# Nanobody variants against a putative pterin-4-alpha-carbinolamine dehydratase

The target was a putative pterin-4-alpha-carbinolamine dehydratase from Pontibacillus.

Target sequence: MSTLSQTEIKQKHEDIPQWEVKDEVEIERVYTFAQYKDGLEFVQQIGTIADEKDHHPSIRLEYKEVIVALTSHDVGGLTNRDFDLAQRFDEVYENRK

Starting nanobody, numbered sequentially along the chain: QVQLQESGGGLVQPGGSLRLSCAASGFKFKNYPMSWVRQAPGEGREWVSYISSDGSKTYYADSVKGRFTIARDNVKNTLYLLMDSLKSDDTAVYYCARAFLRRRSGRIVLEFDVWGQGTQVTVSS

Predicted structure:
């Protein structure tokens, strides 16, 4: 398994434009919420998805934000798994409530 | 083509009101936080207000708090700024901007990647 090229990253990024590509090795997004409880619920939802896909983000729960970061540690960079999972997390966020 | 187009500026007397609009096209407007940013003649750009993607969180610069209201209509893909109790100091070009919340040095900061062309607001008697 190998990391995605710069061109592949740019193409994949078009599907998750609110995510930041950091140093071509990590993607990160800040999600905002009206209440702390909503962020906590979102963390539970994306954690369940991560377990099902056997691919886990870094998650930071703040008062009214959740910061999610993804990378493929086994290859030291970004793979399709990172972008697929990010897109799924965006869908959860867009469809909540 | 991602675009933002402001309208609704004009000349108004002190104490008056205006409603600015910003029409968004070429992207999923409902998925992005938005801001108003203004620039007075000879000055740098000053952040005015922010609204989250779903509209649930709003923030204002101290200089406009209590007088301005930011709102959005995610069905019409339109951002609004309702300005009341206008002062001469509010004279500026007002820009609509698409925002991203980023984590920089452990802080959440606001960055902008798409700007409108601006609409002029002039407050004078």
């Amino acid at each position: 398994m190998s990391t995605l090229s710069q061109t592949e990253i740019k193409q994949k990024h078009e599907d998750i434009p609110q995510w930041e590509v950091k140093d071509e090795v990590e993607i990160e997004r800040v999600y905002t919420f009206a209440q702390y409880k909503d962020g906590l619920e979102f963390v539970q939802q994306i954690g369940t998805i991560a377990d099902e896909k056997d691919h886990h983000p870094s998650i930071r729960l703040e008062y009214k934000e959740v910061i999610v970061a993804l990378t493929s540690h086994d290859v030291g960079g970004l793979t399709n798994r990172d972008f697929d999972l990010a897109q799924r997390f965006d869908e959860v966020y867009e469809n909540r409530k | 083509q991602v675009q933002l187009q402001e309208s609704g500026g004009g000349l108004v007397q002190p104490g008056g009101s205006l409603r600015l609009s910003c029409a968004a096209s070429g992207f999923k407007f409902k998925n992005y936080p938005m801001s108003w940013v203004r620039q007075a003649p000879g000055e740098g750009r000053e952040w005015v207000s922010y609204i989250s993607s779903d509209g649930s969180k709003t923030y204002y610069a101290d200089s406009v708090k209590g007088r301005f209201t930011i709102a959005r209509d995610n069905v019409k893909n339109t951002l609004y700024l309702l300005m009341d109790s206008l002062k001469s100091d509010d004279t500026a070009v007002y820009y609509c901007a698409r925002a991203f919340l980023r984590r920089r040095s452990g802080r959440i900061v606001l960055e902008f990647d798409v700007w409108g062309q601006g609409t002029q607001v002039t407050v004078s008697s």

All structures and binding outcomes here were predicted by computation, and none was measured.

## D to N at position 54, R to L at position 102

This pair was predicted to impair binding severely relative to the starting nanobody, the first template. In that template, binder D54 formed a salt bridge with target R96, while binder R102 hydrogen-bonded to the backbone of target Q18 and lay against E20. The variant could not be placed reliably, and the two mutations' effects could not be separated.

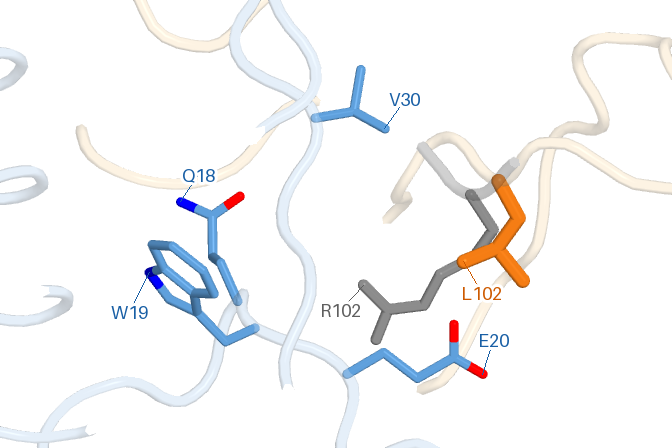
R to L at position 102, overlaid on the template's pose near target Q18 and E20, with the old side chain gray, the new one orange and target residues blue. Here and below, any dashes link polar atoms that lie close in one sampled model; the discussion ignores those that don't recur across predictions.

## F to Y at position 100, R to E at position 103

The design greatly underperformed in silico. Binder F100 had rested on target Q18, and binder R103 on target R60 and I67. Reversing a positive charge beside R60 might seem attractive, but no dependable binding arrangement emerged to explain the result.

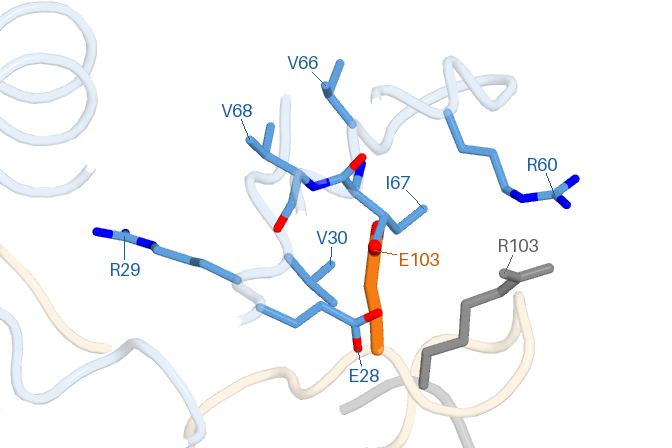
R to E at position 103, overlaid on the template's pose near target E28, R60 and I67.

## R to L at position 102

Alone, this mutation was expected to reduce affinity sharply. The nanobody's placement was again uncertain. Leucine's side chain cannot donate a hydrogen bond, so losing the link to the target's Q18 backbone was a plausible cause.

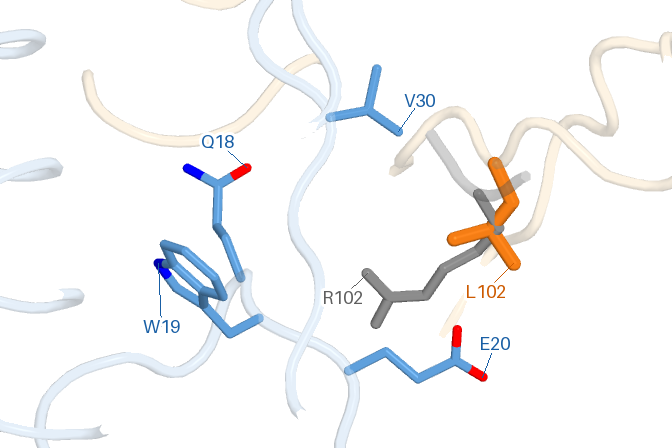
R to L at position 102, overlaid on the template's pose near target Q18, W19 and E20.

## Y to N at position 32, R to L at position 104

Together these were predicted to impair binding greatly. Binder Y32 had touched target Q18, and binder R104 had paired with target E20. Leucine could not preserve that salt bridge, but with two mutations and no trustworthy complex, the cause stayed open.

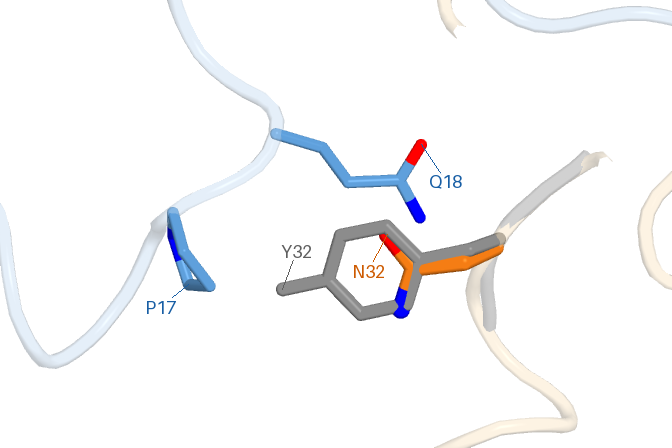
Y to N at position 32, overlaid on the template's pose near target P17 and Q18.

## N to K at position 31, S to E at position 53

This design outperformed the start in silico and became the template. In CDR1, K31 kept the backbone hydrogen bond to target Q18 and replaced a hydrogen bond to target E94 with a salt bridge. In CDR2, S53 had only grazed target Y93, whereas E53 paired with target R29. Binder Y32 lost its contact with target Q18. Better charge matching probably helped, though neither mutation was tested alone.

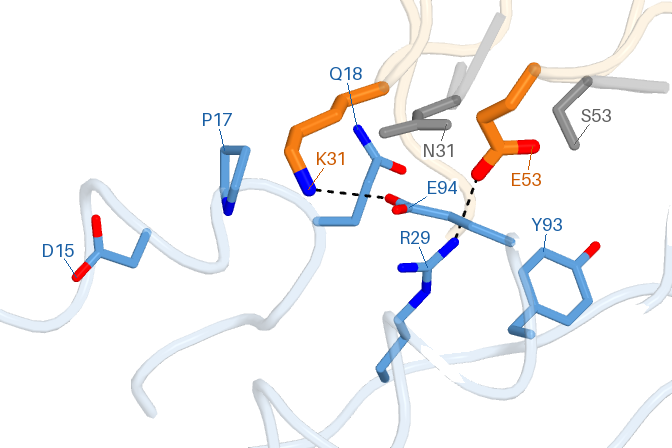
N to K at position 31 and S to E at position 53, with target Q18, R29, Y93 and E94.

## K to V at position 57

Valine was expected to enhance affinity greatly, and it was carried forward. In the template, binder K57 lay against target T32, while V57 contacted both T32 and F33. A compact, branched hydrocarbon apparently suited this patch better than a long, flexible, charged side chain.

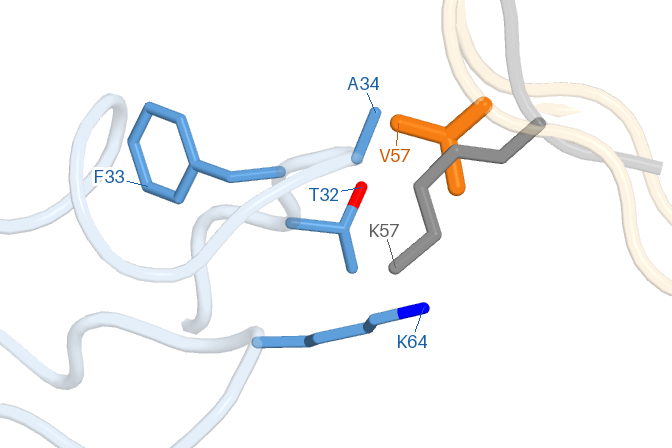
K to V at position 57, with target T32, F33, A34 and K64.

## Y to F at position 32, R to L at position 102

The combination underperformed the new template in silico by a wide margin. Binder F32 kept its contact with target P17 and added Q18. Binder L102 still touched target E20 but lacked the hydrogen bond to Q18, and binder I108 left target E65. Given leucine's earlier result alone, position 102 was the likelier cause.

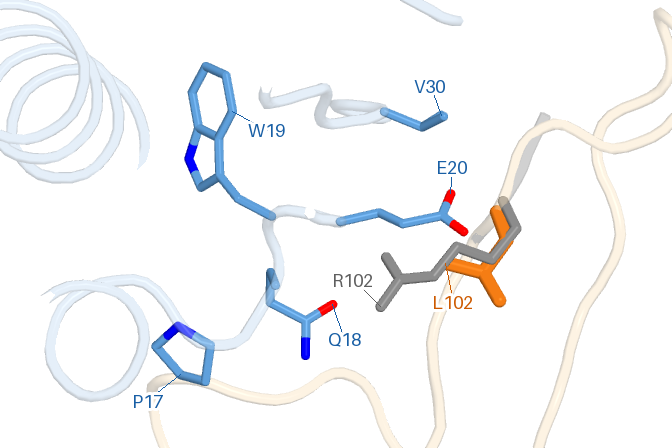
R to L at position 102, with target Q18, W19 and E20.

## V to A at position 57

Alanine was predicted to impair binding. It retained valine's contact with target F33 but lost T32, suggesting that a single methyl group was too small to cover the patch.

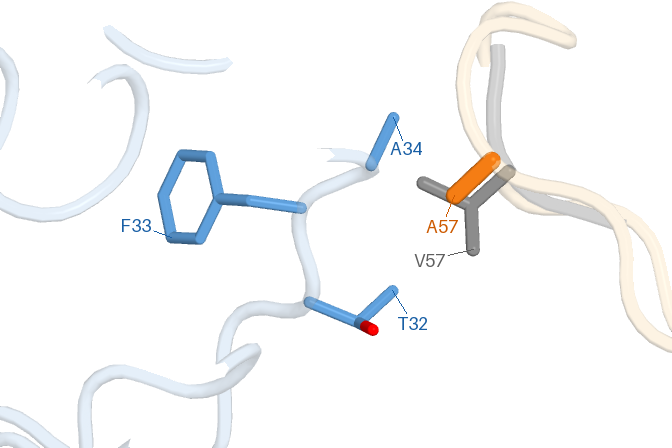
V to A at position 57, with target T32, F33 and A34.

## V to T at position 57

Threonine underperformed valine in silico. It gave up target T32 and F33 and merely brushed A34. Threonine has nearly valine's shape, with a hydroxyl replacing one methyl, so nonpolar character seemed to matter here as well as size.

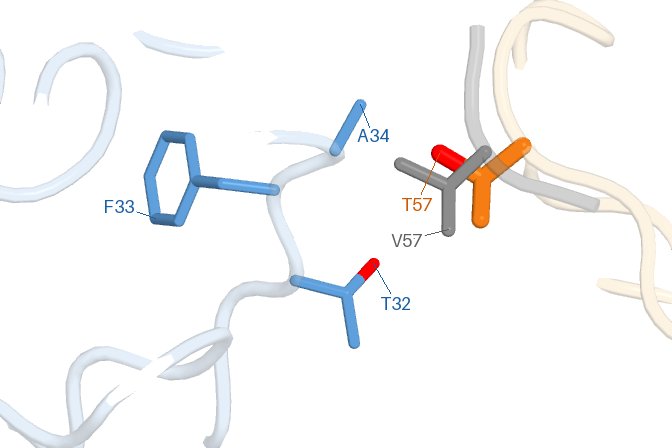
V to T at position 57, with target T32, F33 and A34.

## E to P at position 53

Predicted binding was essentially unchanged, and the template kept E53. Proline gave up the salt bridge to target R29 and made no consistent contact, while binder I108 lost target E65. The bridge therefore looked dispensable, unless proline compensated by stiffening the loop.

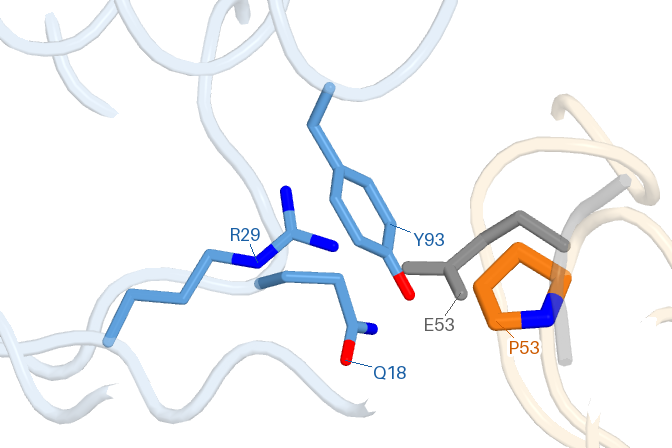
E to P at position 53, with target Q18, R29 and Y93.

## K to I at position 31, V to K at position 57

These mutations were expected to reduce affinity. Binder I31 touched target P17 and E94 and made a backbone hydrogen bond to Q18, but could not form lysine's salt bridge. Binder K57 lay against target K64 instead of T32 and F33. Binder P33 and I108 also lost target Q18 and E65, respectively. The result fitted the earlier preference for V57, although position 31 may have contributed.

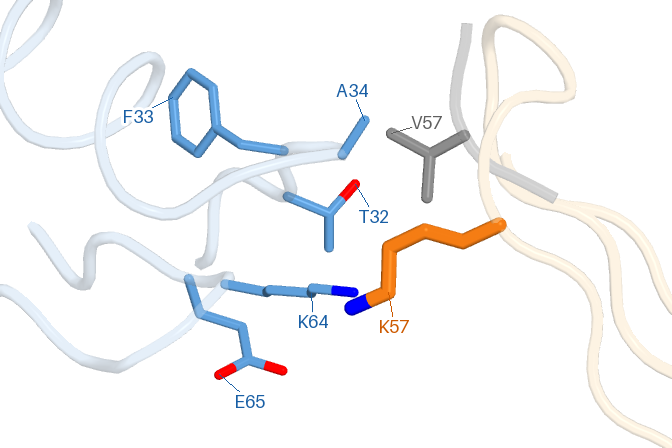
V to K at position 57, with target T32, F33 and K64.

## S to N at position 52, D to N at position 54

The two asparagines were predicted to improve binding, and both entered the template. Binder S52 had scarcely reached target T32 and Y93, and D54 by then only skimmed target R96. N52 hydrogen-bonded to target Y93, and N54 to the backbone of target E94 and R96. Binder Y50 and Y59 also settled against target T32, with Y59 adding a hydrogen bond. Amides both donate and accept hydrogen bonds, which may have suited this polar surface, but the credit belonged to the pair.

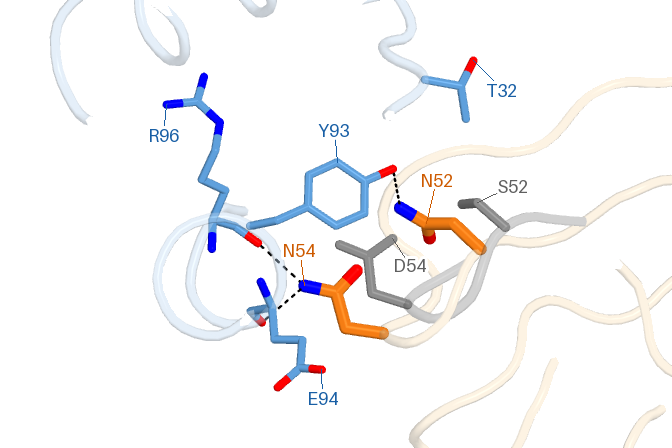
S to N at position 52 and D to N at position 54, with target T32, Y93, E94 and R96.

## E to D at position 53, R to L at position 102

In silico, this design underperformed the updated template. The shorter binder D53 lost the bridge to target R29, touched Y93 and sat near the similarly charged E94. Binder L102 again kept target E20 but not the bond to Q18. Either change could have been costly.

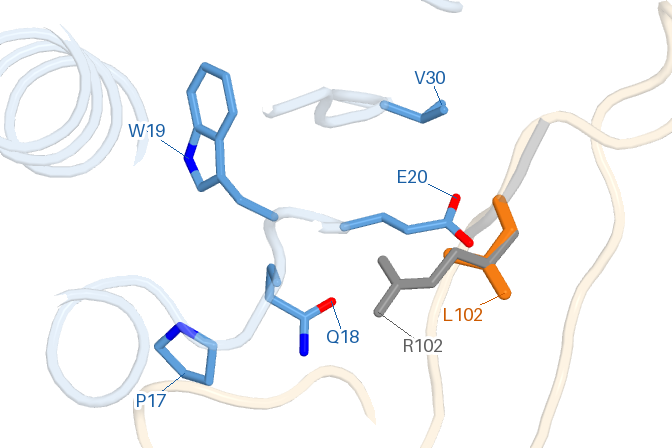
R to L at position 102, with target P17, Q18 and E20.

## R to Y at position 102

Tyrosine was expected to reduce affinity. Like leucine, it lay against target E20 without bonding to the Q18 backbone. Packing was also lost between binder Y59 and target T32, and between binder I108 and target I67. A ring and hydroxyl apparently could not replace arginine's reach and hydrogen-bond donors.

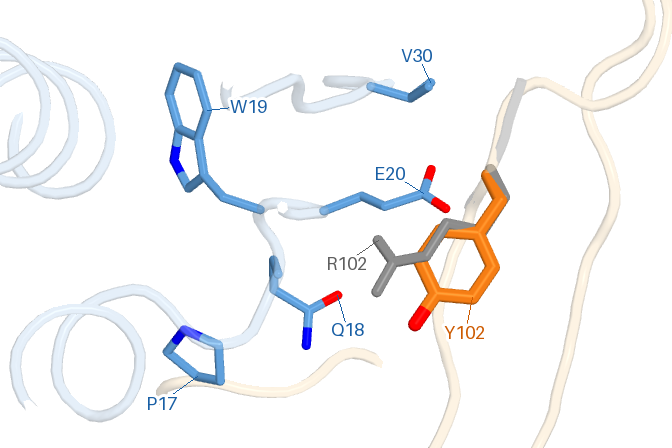
R to Y at position 102, with target Q18, W19 and E20.

## E to D at position 53, F to R at position 100

This pairing was predicted to impair binding. Binder D53 kept the bridge to target R29 this time, but again touched Y93 and approached the negative E94. Binder R100 hardly reached target Q18, where phenylalanine had rested, and binder Y50 and Y59 lost target T32. Charge repulsion and poorer packing were both plausible causes.

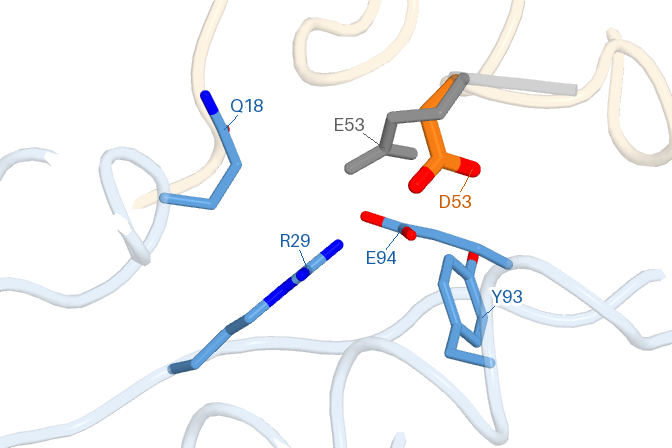
E to D at position 53, with target R29, Y93 and E94.

## Y to R at position 32

Arginine underperformed tyrosine in silico. Both touched target P17. Binder K31 and E53 even gained hydrogen bonds to target Q18, and E53 a contact with target Y93, so the contacts did not explain the decline.

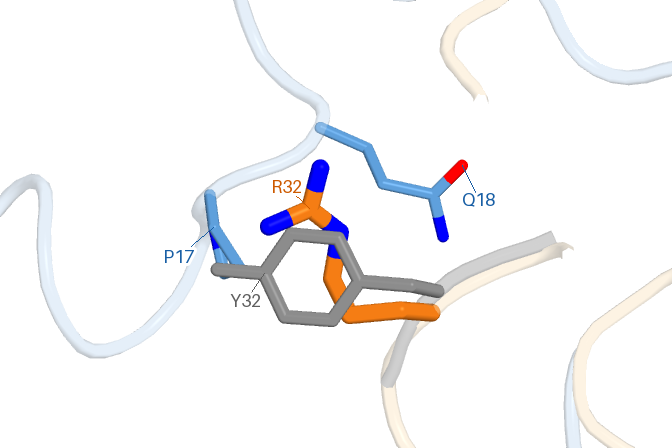
Y to R at position 32, with target P17 and Q18.

## P to G at position 33, E to P at position 53

The design roughly matched the template in silico and was not adopted. Binder G33 traded proline's packing against target Q18 for a backbone hydrogen bond, while binder P53 touched Q18 and gave up the bridge to target R29. Binder K31 shifted from target E94 to P17, binder Y50 left target T32, and binder R103 met target R60. Gains and losses may have balanced.

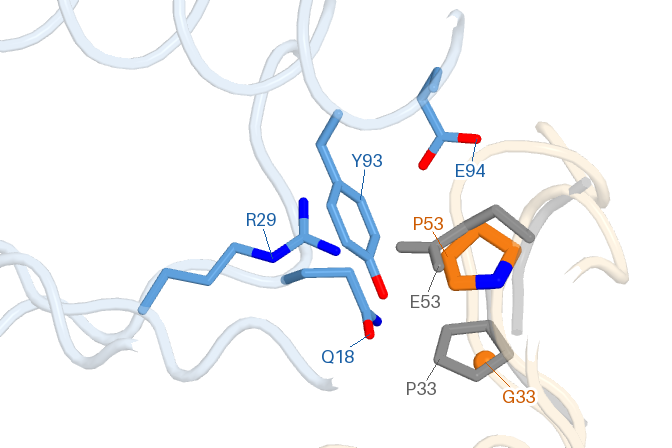
P to G at position 33 and E to P at position 53, with target Q18, R29, Y93 and E94.

## What this target wants from a binder

The best design carried K31, N52, E53, N54 and V57. It far outperformed the start in silico, and its interface was predicted with confidence.

Final sequence: QVQLQESGGGLVQPGGSLRLSCAASGFKFKKYPMSWVRQAPGEGREWVSYINENGSVTYYADSVKGRFTIARDNVKNTLYLLMDSLKSDDTAVYYCARAFLRRRSGRIVLEFDVWGQGTQVTVSS

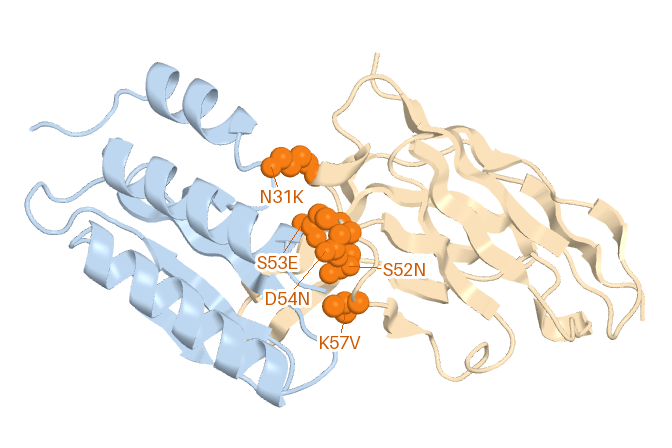
The final complex, with the target pale blue, the binder pale orange and side chains that differ from the start as orange spheres.

The predictions favored two binder residues most clearly: a compact, nonpolar valine at 57 against target T32 and F33, and an arginine at 102 bonding to the target's Q18 backbone. They also favored asparagines at 52 and 54, as a pair, for hydrogen bonds around target Y93, E94 and R96. Lysine at 31 and glutamate at 53 were favored together, facing target E94 and R29, although a design lacking both salt bridges fared similarly.

The modelled interface also rested on binder F100 against target Q18, binder L101 and I108 around target V30, binder Y50 and Y59 at target T32, and salt bridges from binder R103 and R104 to target E28 and E20. None of these was tested alone.

The predictions argued against lysine, alanine or threonine at 57, leucine or tyrosine at 102, and arginine at 32. Aspartate at 53, close to target E94, was also suspect, but it appeared only alongside other mutations.